Replacing residues in a nanobody against an Immunity protein 35 domain-containing protein

The target, an Immunity protein 35 domain-containing protein, has this sequence (possibly a single domain): MIEREAAVQAVEDQLERDYQQWRAAGVDAMRMAVVDVEEHELVWIVSWTSEEFVRTRNPEFMLAGNGPYLVDRVDGGLHRVGVVSAVTGEWEADYRARIRGLPVHTAVDDLHDALCEVAAARGRVHAVRTLRQRLPMFSPAEAIEYVSALLDGDAPARLVAVATKELVEPLNPVLAVETILSGAEIRAGQRPEG

The starting nanobody, numbered sequentially along its chain, is: EVQLVESGGGLVQPGGSLRLSCTASGMIDGPNYMGWYRQAPGNQRELAATIDDDGTKYYADSVKGRFTISRDKNTVYLQMNSLKPEDTAVYYCHLLLFIKGVGFVDYWGQGTQVTVSS

Predicted structure:
Amino acid sequence: MIEREAAVQAVEDQLERDYQQWRAAGVDAMRMAVVDVEEHELVWIVSWTSEEFVRTRNPEFMLAGNGPYLVDRVDGGLHRVGVVSAVTGEWEADYRARIRGLPVHTAVDDLHDALCEVAAARGRVHAVRTLRQRLPMFSPAEAIEYVSALLDGDAPARLVAVATKELVEPLNPVLAVETILSGAEIRAGQRPEG
Amino acid sequence: EVQLVESGGGLVQPGGSLRLSCTASGMIDGPNYMGWYRQAPGNQRELAATIDDDGTKYYADSVKGRFTISRDKNTVYLQMNSLKPEDTAVYYCHLLLFIKGVGFVDYWGQGTQVTVSS
Repeated sequence: MIEREAAVQAVEDQLERDYQQWRAAGVDAMRMAVVDVEEHELVWIVSWTSEEFVRTRNPEFMLAGNGPYLVDRVDGGLHRVGVVSAVTGEWEADYRARIRGLPVHTAVDDLHDALCEVAAARGRVHAVRTLRQRLPMFSPAEAIEYVSALLDGDAPARLVAVATKELVEPLNPVLAVETILSGAEIRAGQRPEG
Repeated sequence: EVQLVESGGGLVQPGGSLRLSCTASGMIDGPNYMGWYRQAPGNQRELAATIDDDGTKYYADSVKGRFTISRDKNTVYLQMNSLKPEDTAVYYCHLLLFIKGVGFVDYWGQGTQVTVSS
């Protein structure tokens, strides 16, 4: 597990890299500093703004609308999200799915829960009818196959893909997590981690 | 969430005065600044004046001594005296708010036109 102090250091190192890159490109950049660290189940959430604003509280030096860095608590990977995603919390599903490879609850899971409830309460025929009412593109045979396989454990991947396309909106790229340094890149720099 | 409602712009002669007001609706908890930025045609948006939650006031050099910012809870006022043609701009109410787990977030009003012309 990555400790709070290590997460802060990782972000400070990145802020220094950004500063040096901007300076090398001829930009008159301000130095940035960490202003807050929040603990989250998956990550440390590290907020930052200009160093001069932190020191003086003079708003002429502040940077606003920049989203926080996220430091993975397991592998130390460094990521970032935009401010809108941070405020709404929408980054978490993206993080679970793409960064951690974890199951994420979707409208398809809601559908599956509802079908299982209907099947338990009123029988498979009613569950099939419910599925077809919600997703009318499925033929009777496809709906029977879907419900039967779901109740036996796992719905068929090809039919789940159809349901997903219909029920689940694609992630808005503005809300997505951006990886700066993956956990693999961090471990490669910490030789001899194998 | 947080919304800013501003008023008080208009047309005024050089040397005249205007008073702007801005009220924040919604929850404001934590360190914050409320005030105005302004943008003249062809220019970048710049700070005019702001006041933090402790009452500390900040002014751009171009308005010091002529503008006075004050605050009553969620409402801020900008008294603009000795107005000059250079003060002609759209004035945007601005809230800078610290949100735990996010950082500093800013909110903007829709802007109010101030025109100083003879």

All structures and binding outcomes below come from computational prediction, not from measurement.

Problem: In the binder, Tyr58 of CDR2 lies against target Arg57, Asn58 and Pro59 and hydrogen bonds to the Arg57 backbone, while Leu96 of CDR3 rests on target Met62. What does Y58P/L96G do?

Solution: This candidate is expected to be a much weaker binder, and the starting design remains the parent sequence. No reliable pose emerges. Both replacements remove nonpolar surface, and proline may distort the backbone, so either could be responsible.

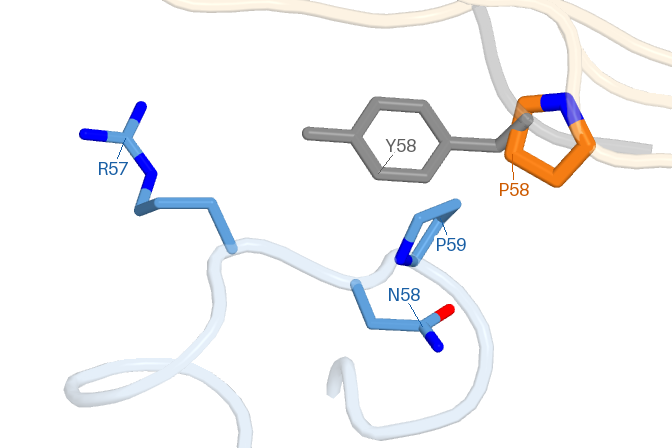
Y58P beside target Arg57, Asn58 and Pro59, with the old side chain gray, the new one orange and target residues blue. The close-ups each come from a single predicted structure, whose polar contacts are dashed; the discussion ignores those that don't recur across predictions.

Problem: Binder Gly101, in CDR3, only grazes target Asp36, Glu38, Ile45, Ser47, Pro68 and Ala86. How does G101H fare?

Solution: The predicted effect is strongly negative, so glycine stays. The binder can no longer be placed with confidence. A ring may not fit here, or the loop may need backbone angles that glycine adopts most easily.

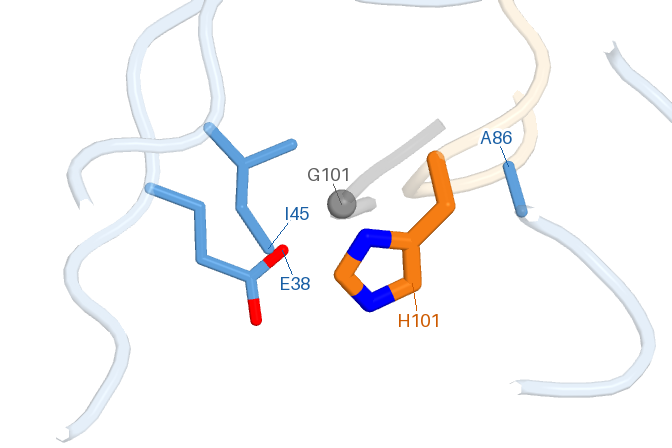
G101H with target Glu38, Ile45 and Ala86.

Problem: Binder Phe104, in CDR3, contacts target Thr49 and Phe53 and shares a backbone hydrogen bond with Gly65. Tyr58 still meets the target's Arg57 to Pro59 loop. What follows from Y58F/F104W?

Solution: The candidate is far inferior by the score and is dropped. Its pose is uncertain. Phenylalanine lacks the hydroxyl of Tyr58 and tryptophan needs more room than Phe104, but the two effects cannot be separated.

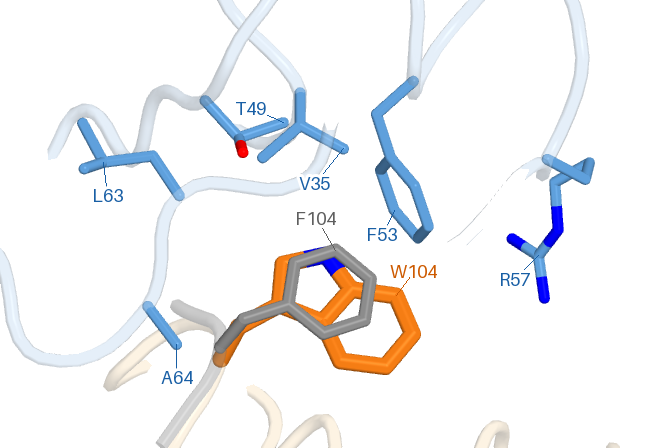
F104W laid onto the parent pose, with target Thr49, Phe53 and Leu63.

Problem: Next to Gly101, binder Val102 nestles against target Ala86 and Val87, and its backbone hydrogen bonds to Ser47. What about G101R/V102M?

Solution: A much weaker binder is expected, leaving the parent sequence unchanged. No dependable complex is predicted. Arginine could in principle pair with target Asp36 or Glu38, but two longer side chains may crowd this turn.

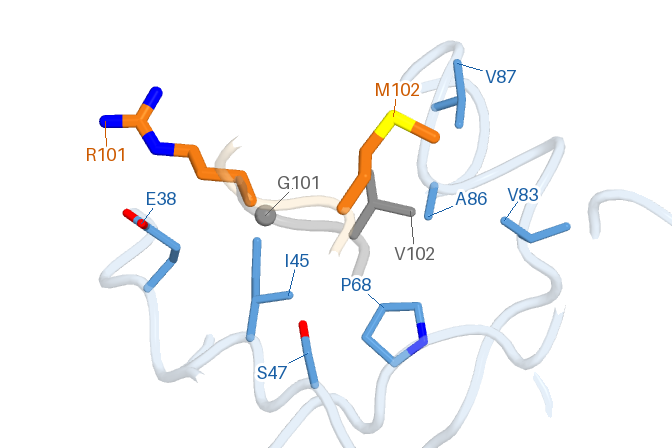
G101R/V102M laid onto the parent pose, with target Glu38, Ser47, Ala86 and Val87.

Problem: Binder Phe98, in CDR3, leans on target Asp36, close to the strand residues that Gly101 brushes. How does F98Q/G101I compare?

Solution: It ranks far below the parent sequence by the score and is discarded. With no trustworthy pose, the cause is open: glutamine gives up a flat ring, and branched isoleucine restricts the backbone.

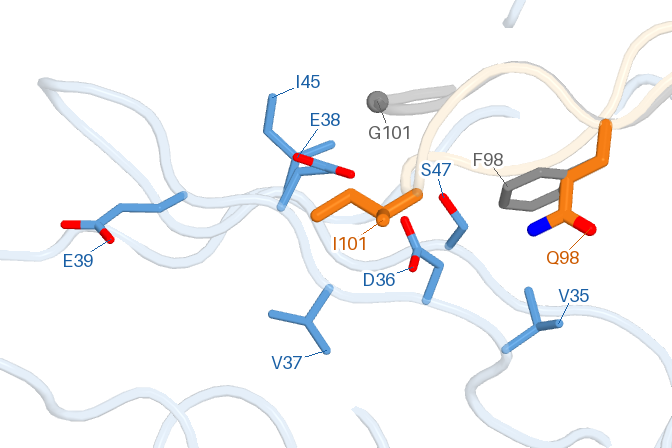
F98Q/G101I laid onto the parent pose, with target Asp36, Glu38 and Ile45.

Problem: Further along CDR3, binder Val105 touches target Val83, and Asp106 touches target Ala64. What is the effect of V105F/D106L?

Solution: The predicted effect is large and negative, and neither replacement is kept. The pose becomes unreliable. Extra hydrophobic surface helps only where it fits, and phenylalanine may be too large or the aspartate may help shape the loop.

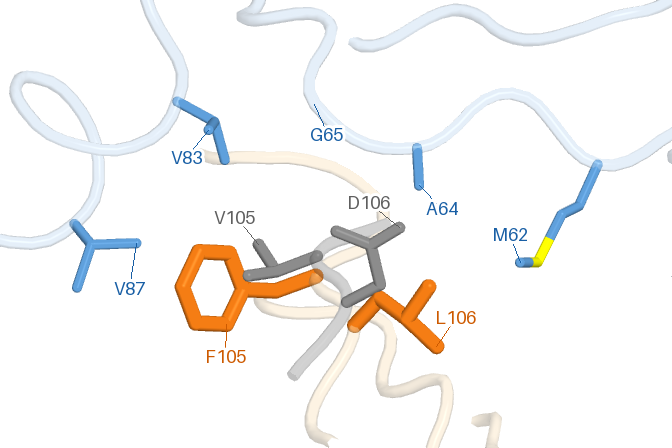
V105F/D106L with target Ala64, Val83 and Val87.

Problem: Binder Tyr58 holds the target's Arg57 to Pro59 loop, whereas His94, at the base of CDR3, hardly reaches target Met62. What happens with Y58W/H94Y?

Solution: This candidate is expected to be a stronger binder and becomes the parent sequence. Trp58 lies on target Pro59 and Glu60, giving up the hydrogen bond to Arg57, and Tyr94 settles against Met62. Binder Asp54 also gains a salt bridge to Arg57. Broader rings plausibly cover proline and methionine well, though neither replacement can be credited alone.

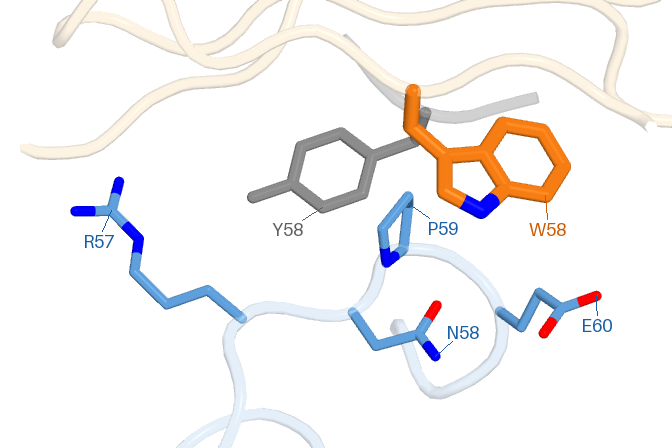
Y58W with target Arg57, Asn58, Pro59 and Glu60.

Problem: Binder Gly103 now makes only light contact with target Ser47, and Phe104 sits on target Thr49 and Phe53. How does G103Y/F104W do?

Solution: By the score it is far inferior, so the parent sequence stands. No convincing pose is found. Two adjacent, enlarged side chains may be more than this stretch of CDR3 can lay against the target.

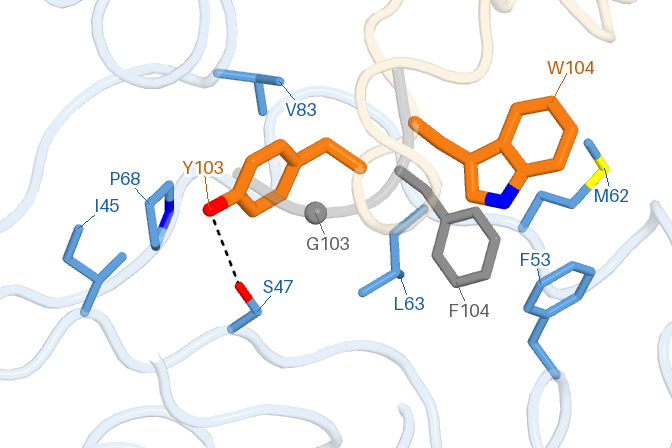
G103Y/F104W with target Ser47, Phe53, Leu63 and Val83.

Problem: Binder Leu96 now contacts target Phe53, Met62 and Ala64, while Gly101 still skims the residues around target Glu38 and Ile45. What does L96Y/G101Y bring?

Solution: The candidate is expected to be a far weaker binder and is set aside. Its placement is uncertain. Every candidate so far with a side chain at 101 has fared this way, which casts suspicion on G101Y.

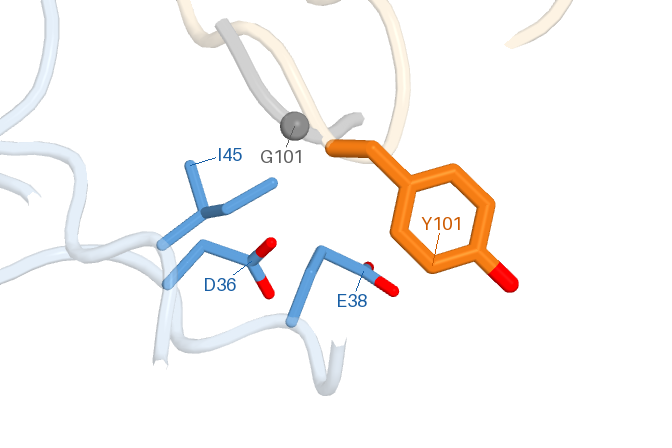
G101Y laid onto the parent pose, with target Asp36, Glu38 and Ile45.

Problem: With binder Leu96 on that same patch of target Phe53, Met62 and Ala64, what does L96Y do alone?

Solution: The predicted effect is positive, and Tyr96 joins the parent sequence. It packs against target Phe53, Met62 and Leu63 and hydrogen bonds to the Leu63 backbone. A ring with a polar tip seems to suit this nonpolar patch, enough to offset losing the Asp54 salt bridge and the contacts of Phe104 with target Thr49 and Gly65. The comparison also implicates G101Y in the previous result.

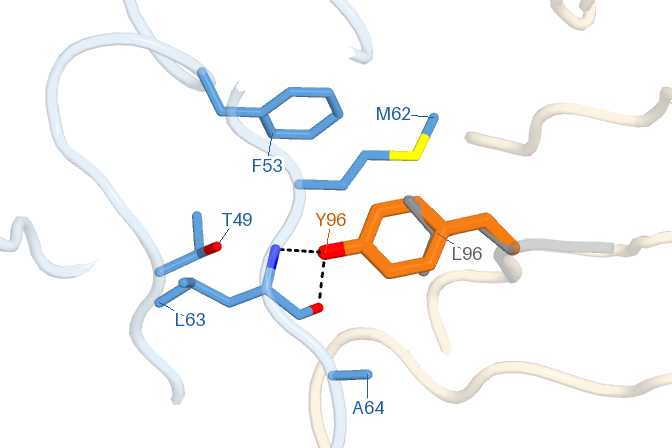
L96Y with target Phe53, Met62, Leu63 and Ala64.

Problem: Binder Phe104 now rests on just target Phe53. What comes of F104L?

Solution: This candidate is far inferior by the score, so phenylalanine is retained. The complex loses its well-defined pose. Both candidates with tryptophan here also fell, though alongside other replacements, suggesting that the size and shape of a phenyl ring matter.

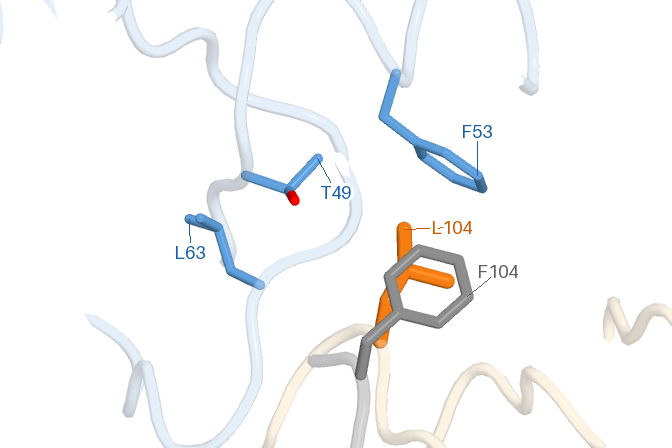
F104L with target Thr49, Phe53 and Leu63.

Problem: In CDR3, binder Phe98 covers target Asp36 and Lys100 lies along target Glu38. How does F98E/K100R turn out?

Solution: A much weaker binder is expected, and the pair is rejected. No pose is predicted with confidence. Arginine preserves the positive charge, but glutamate removes a ring and puts an acid beside Asp36, where repulsion is plausible.

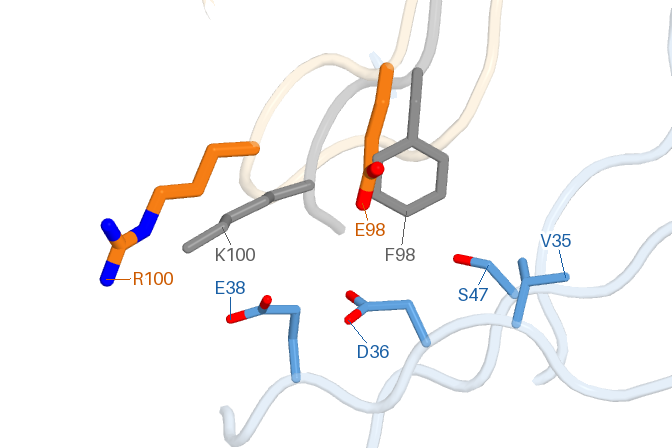
F98E/K100R laid onto the parent pose, with target Asp36, Glu38 and Ser47.

Problem: Binder Phe98 still lies over target Asp36. What does the single replacement F98L do?

Solution: Its predicted effect is strongly negative, and Phe98 stays. Again the pose is unreliable. With glutamine, glutamate and leucine all in poorly ranked candidates, the common factor appears to be loss of the flat ring, which may also brace CDR3.

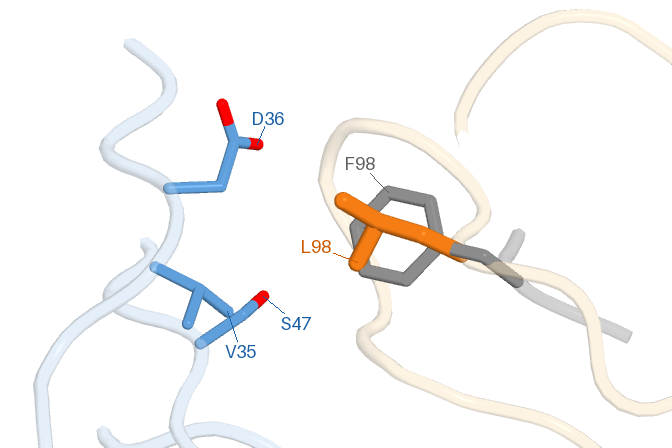
F98L with target Val35, Asp36 and Ser47.

Problem: Binder Trp58 spans target Pro59 and Glu60, and Lys100 lies along target Glu38. What is the result of W58K/K100R?

Solution: The candidate is far inferior by the score and is not carried forward. It does have a pose, in which Lys58 keeps Pro59 but loses Glu60, and Arg100 scarcely reaches Asp36 and Glu38. Neither forms a salt bridge despite the nearby acids, so reduced packing at either site may explain the drop.

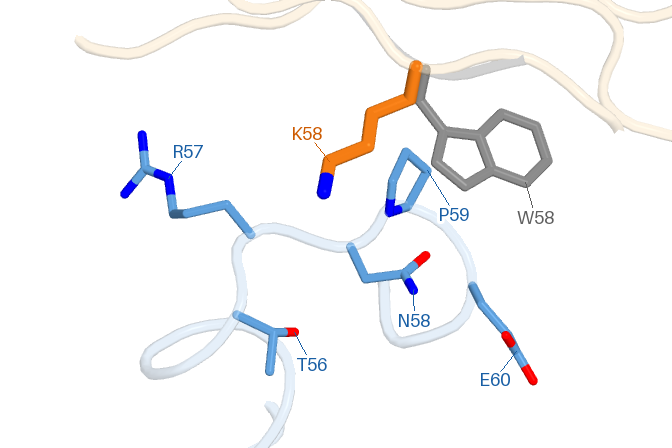
W58K with target Arg57, Pro59 and Glu60.

Problem: In the current parent sequence, the backbone of binder Gly103 hydrogen bonds to target Ser47. How does G103H fare?

Solution: It is expected to be a much weaker binder, so glycine remains. No credible pose is obtained. As with tyrosine here, a ring probably prevents the backbone from approaching the target's strand.

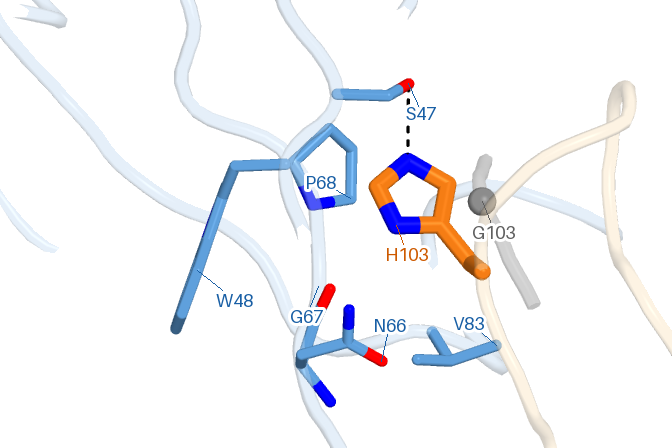
G103H with target Ser47, Pro68 and Val83.

Problem: Binder Trp58 covers target Pro59 and Glu60, while Tyr94 now only brushes target Met62. What does W58Y/Y94R do?

Solution: This candidate is superior by the score and becomes the parent sequence. Tyr58 rests on Pro59, and Arg94 makes little contact with Met62. Binder Asp54 regains its salt bridge to target Arg57, and Val105 reaches target Val87. Meanwhile, binder Tyr33 loses a hydrogen bond to Arg57, Leu47 leaves Pro59, and Tyr96 no longer packs against Leu63. These mixed contacts do not clearly explain the gain.

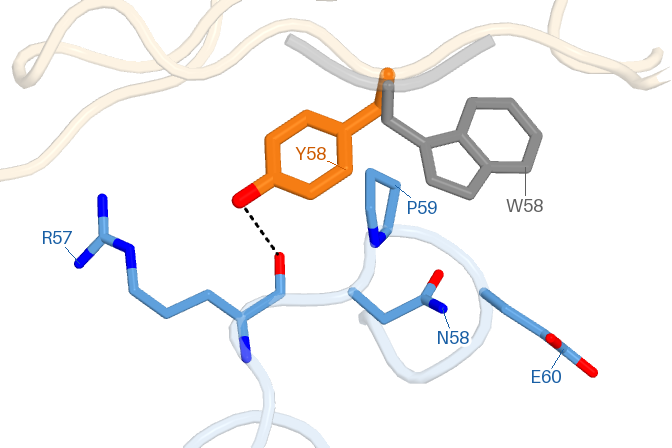
W58Y with target Arg57, Asn58, Pro59 and Glu60.

That candidate is the best overall. It differs from the start only by H94R/L96Y, has a confidently predicted interface and is expected to be a much stronger binder. Its sequence is: EVQLVESGGGLVQPGGSLRLSCTASGMIDGPNYMGWYRQAPGNQRELAATIDDDGTKYYADSVKGRFTISRDKNTVYLQMNSLKPEDTAVYYCRLYLFIKGVGFVDYWGQGTQVTVSS

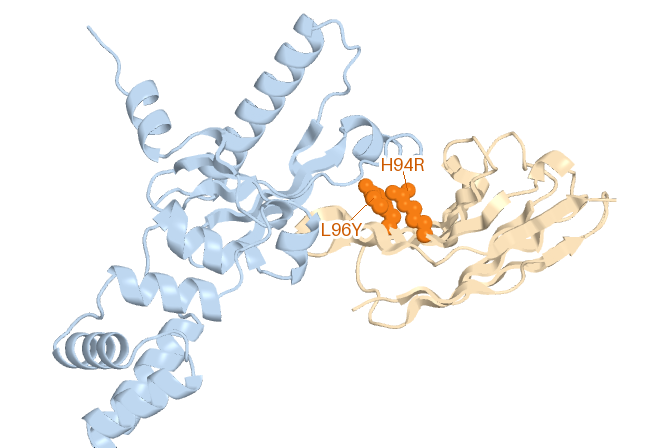
The whole final complex, with the target pale blue, the binder pale orange and side chains that differ from the start as orange spheres.

The predictions favor aromatic cover for the target's Phe53, Pro59 and Met62. Binder Tyr33 touches all three and hydrogen bonds to the Arg57 backbone. Phe104 meets Phe53, and tyrosine or tryptophan at 58 joins Thr50 on Pro59. Tyrosine at 96, the only gain traced to a single replacement, adds a hydrogen bond to the target's Leu63 backbone. Arginine at 94 is part of the best design, but its role is unclear.

Around this core, the modelled interface pairs binder Asp52, Asp53 and Asp54 with target Arg57, and binder Lys100 with target Glu38. It favors phenylalanine at 98 over target Asp36, and compact valines at 102 and 105 against target Val83, Ala86 and Val87, with the backbone of 102 bonded to target Ser47.

The predictions argue most clearly against adding bulk at binder Gly101 or Gly103 and against trading Phe98 or Phe104 for leucine. Larger residues at 100, 102, 104 and 105, leucine at 106, and proline, phenylalanine or lysine at 58 also look unfavorable, though each was tested only in combination.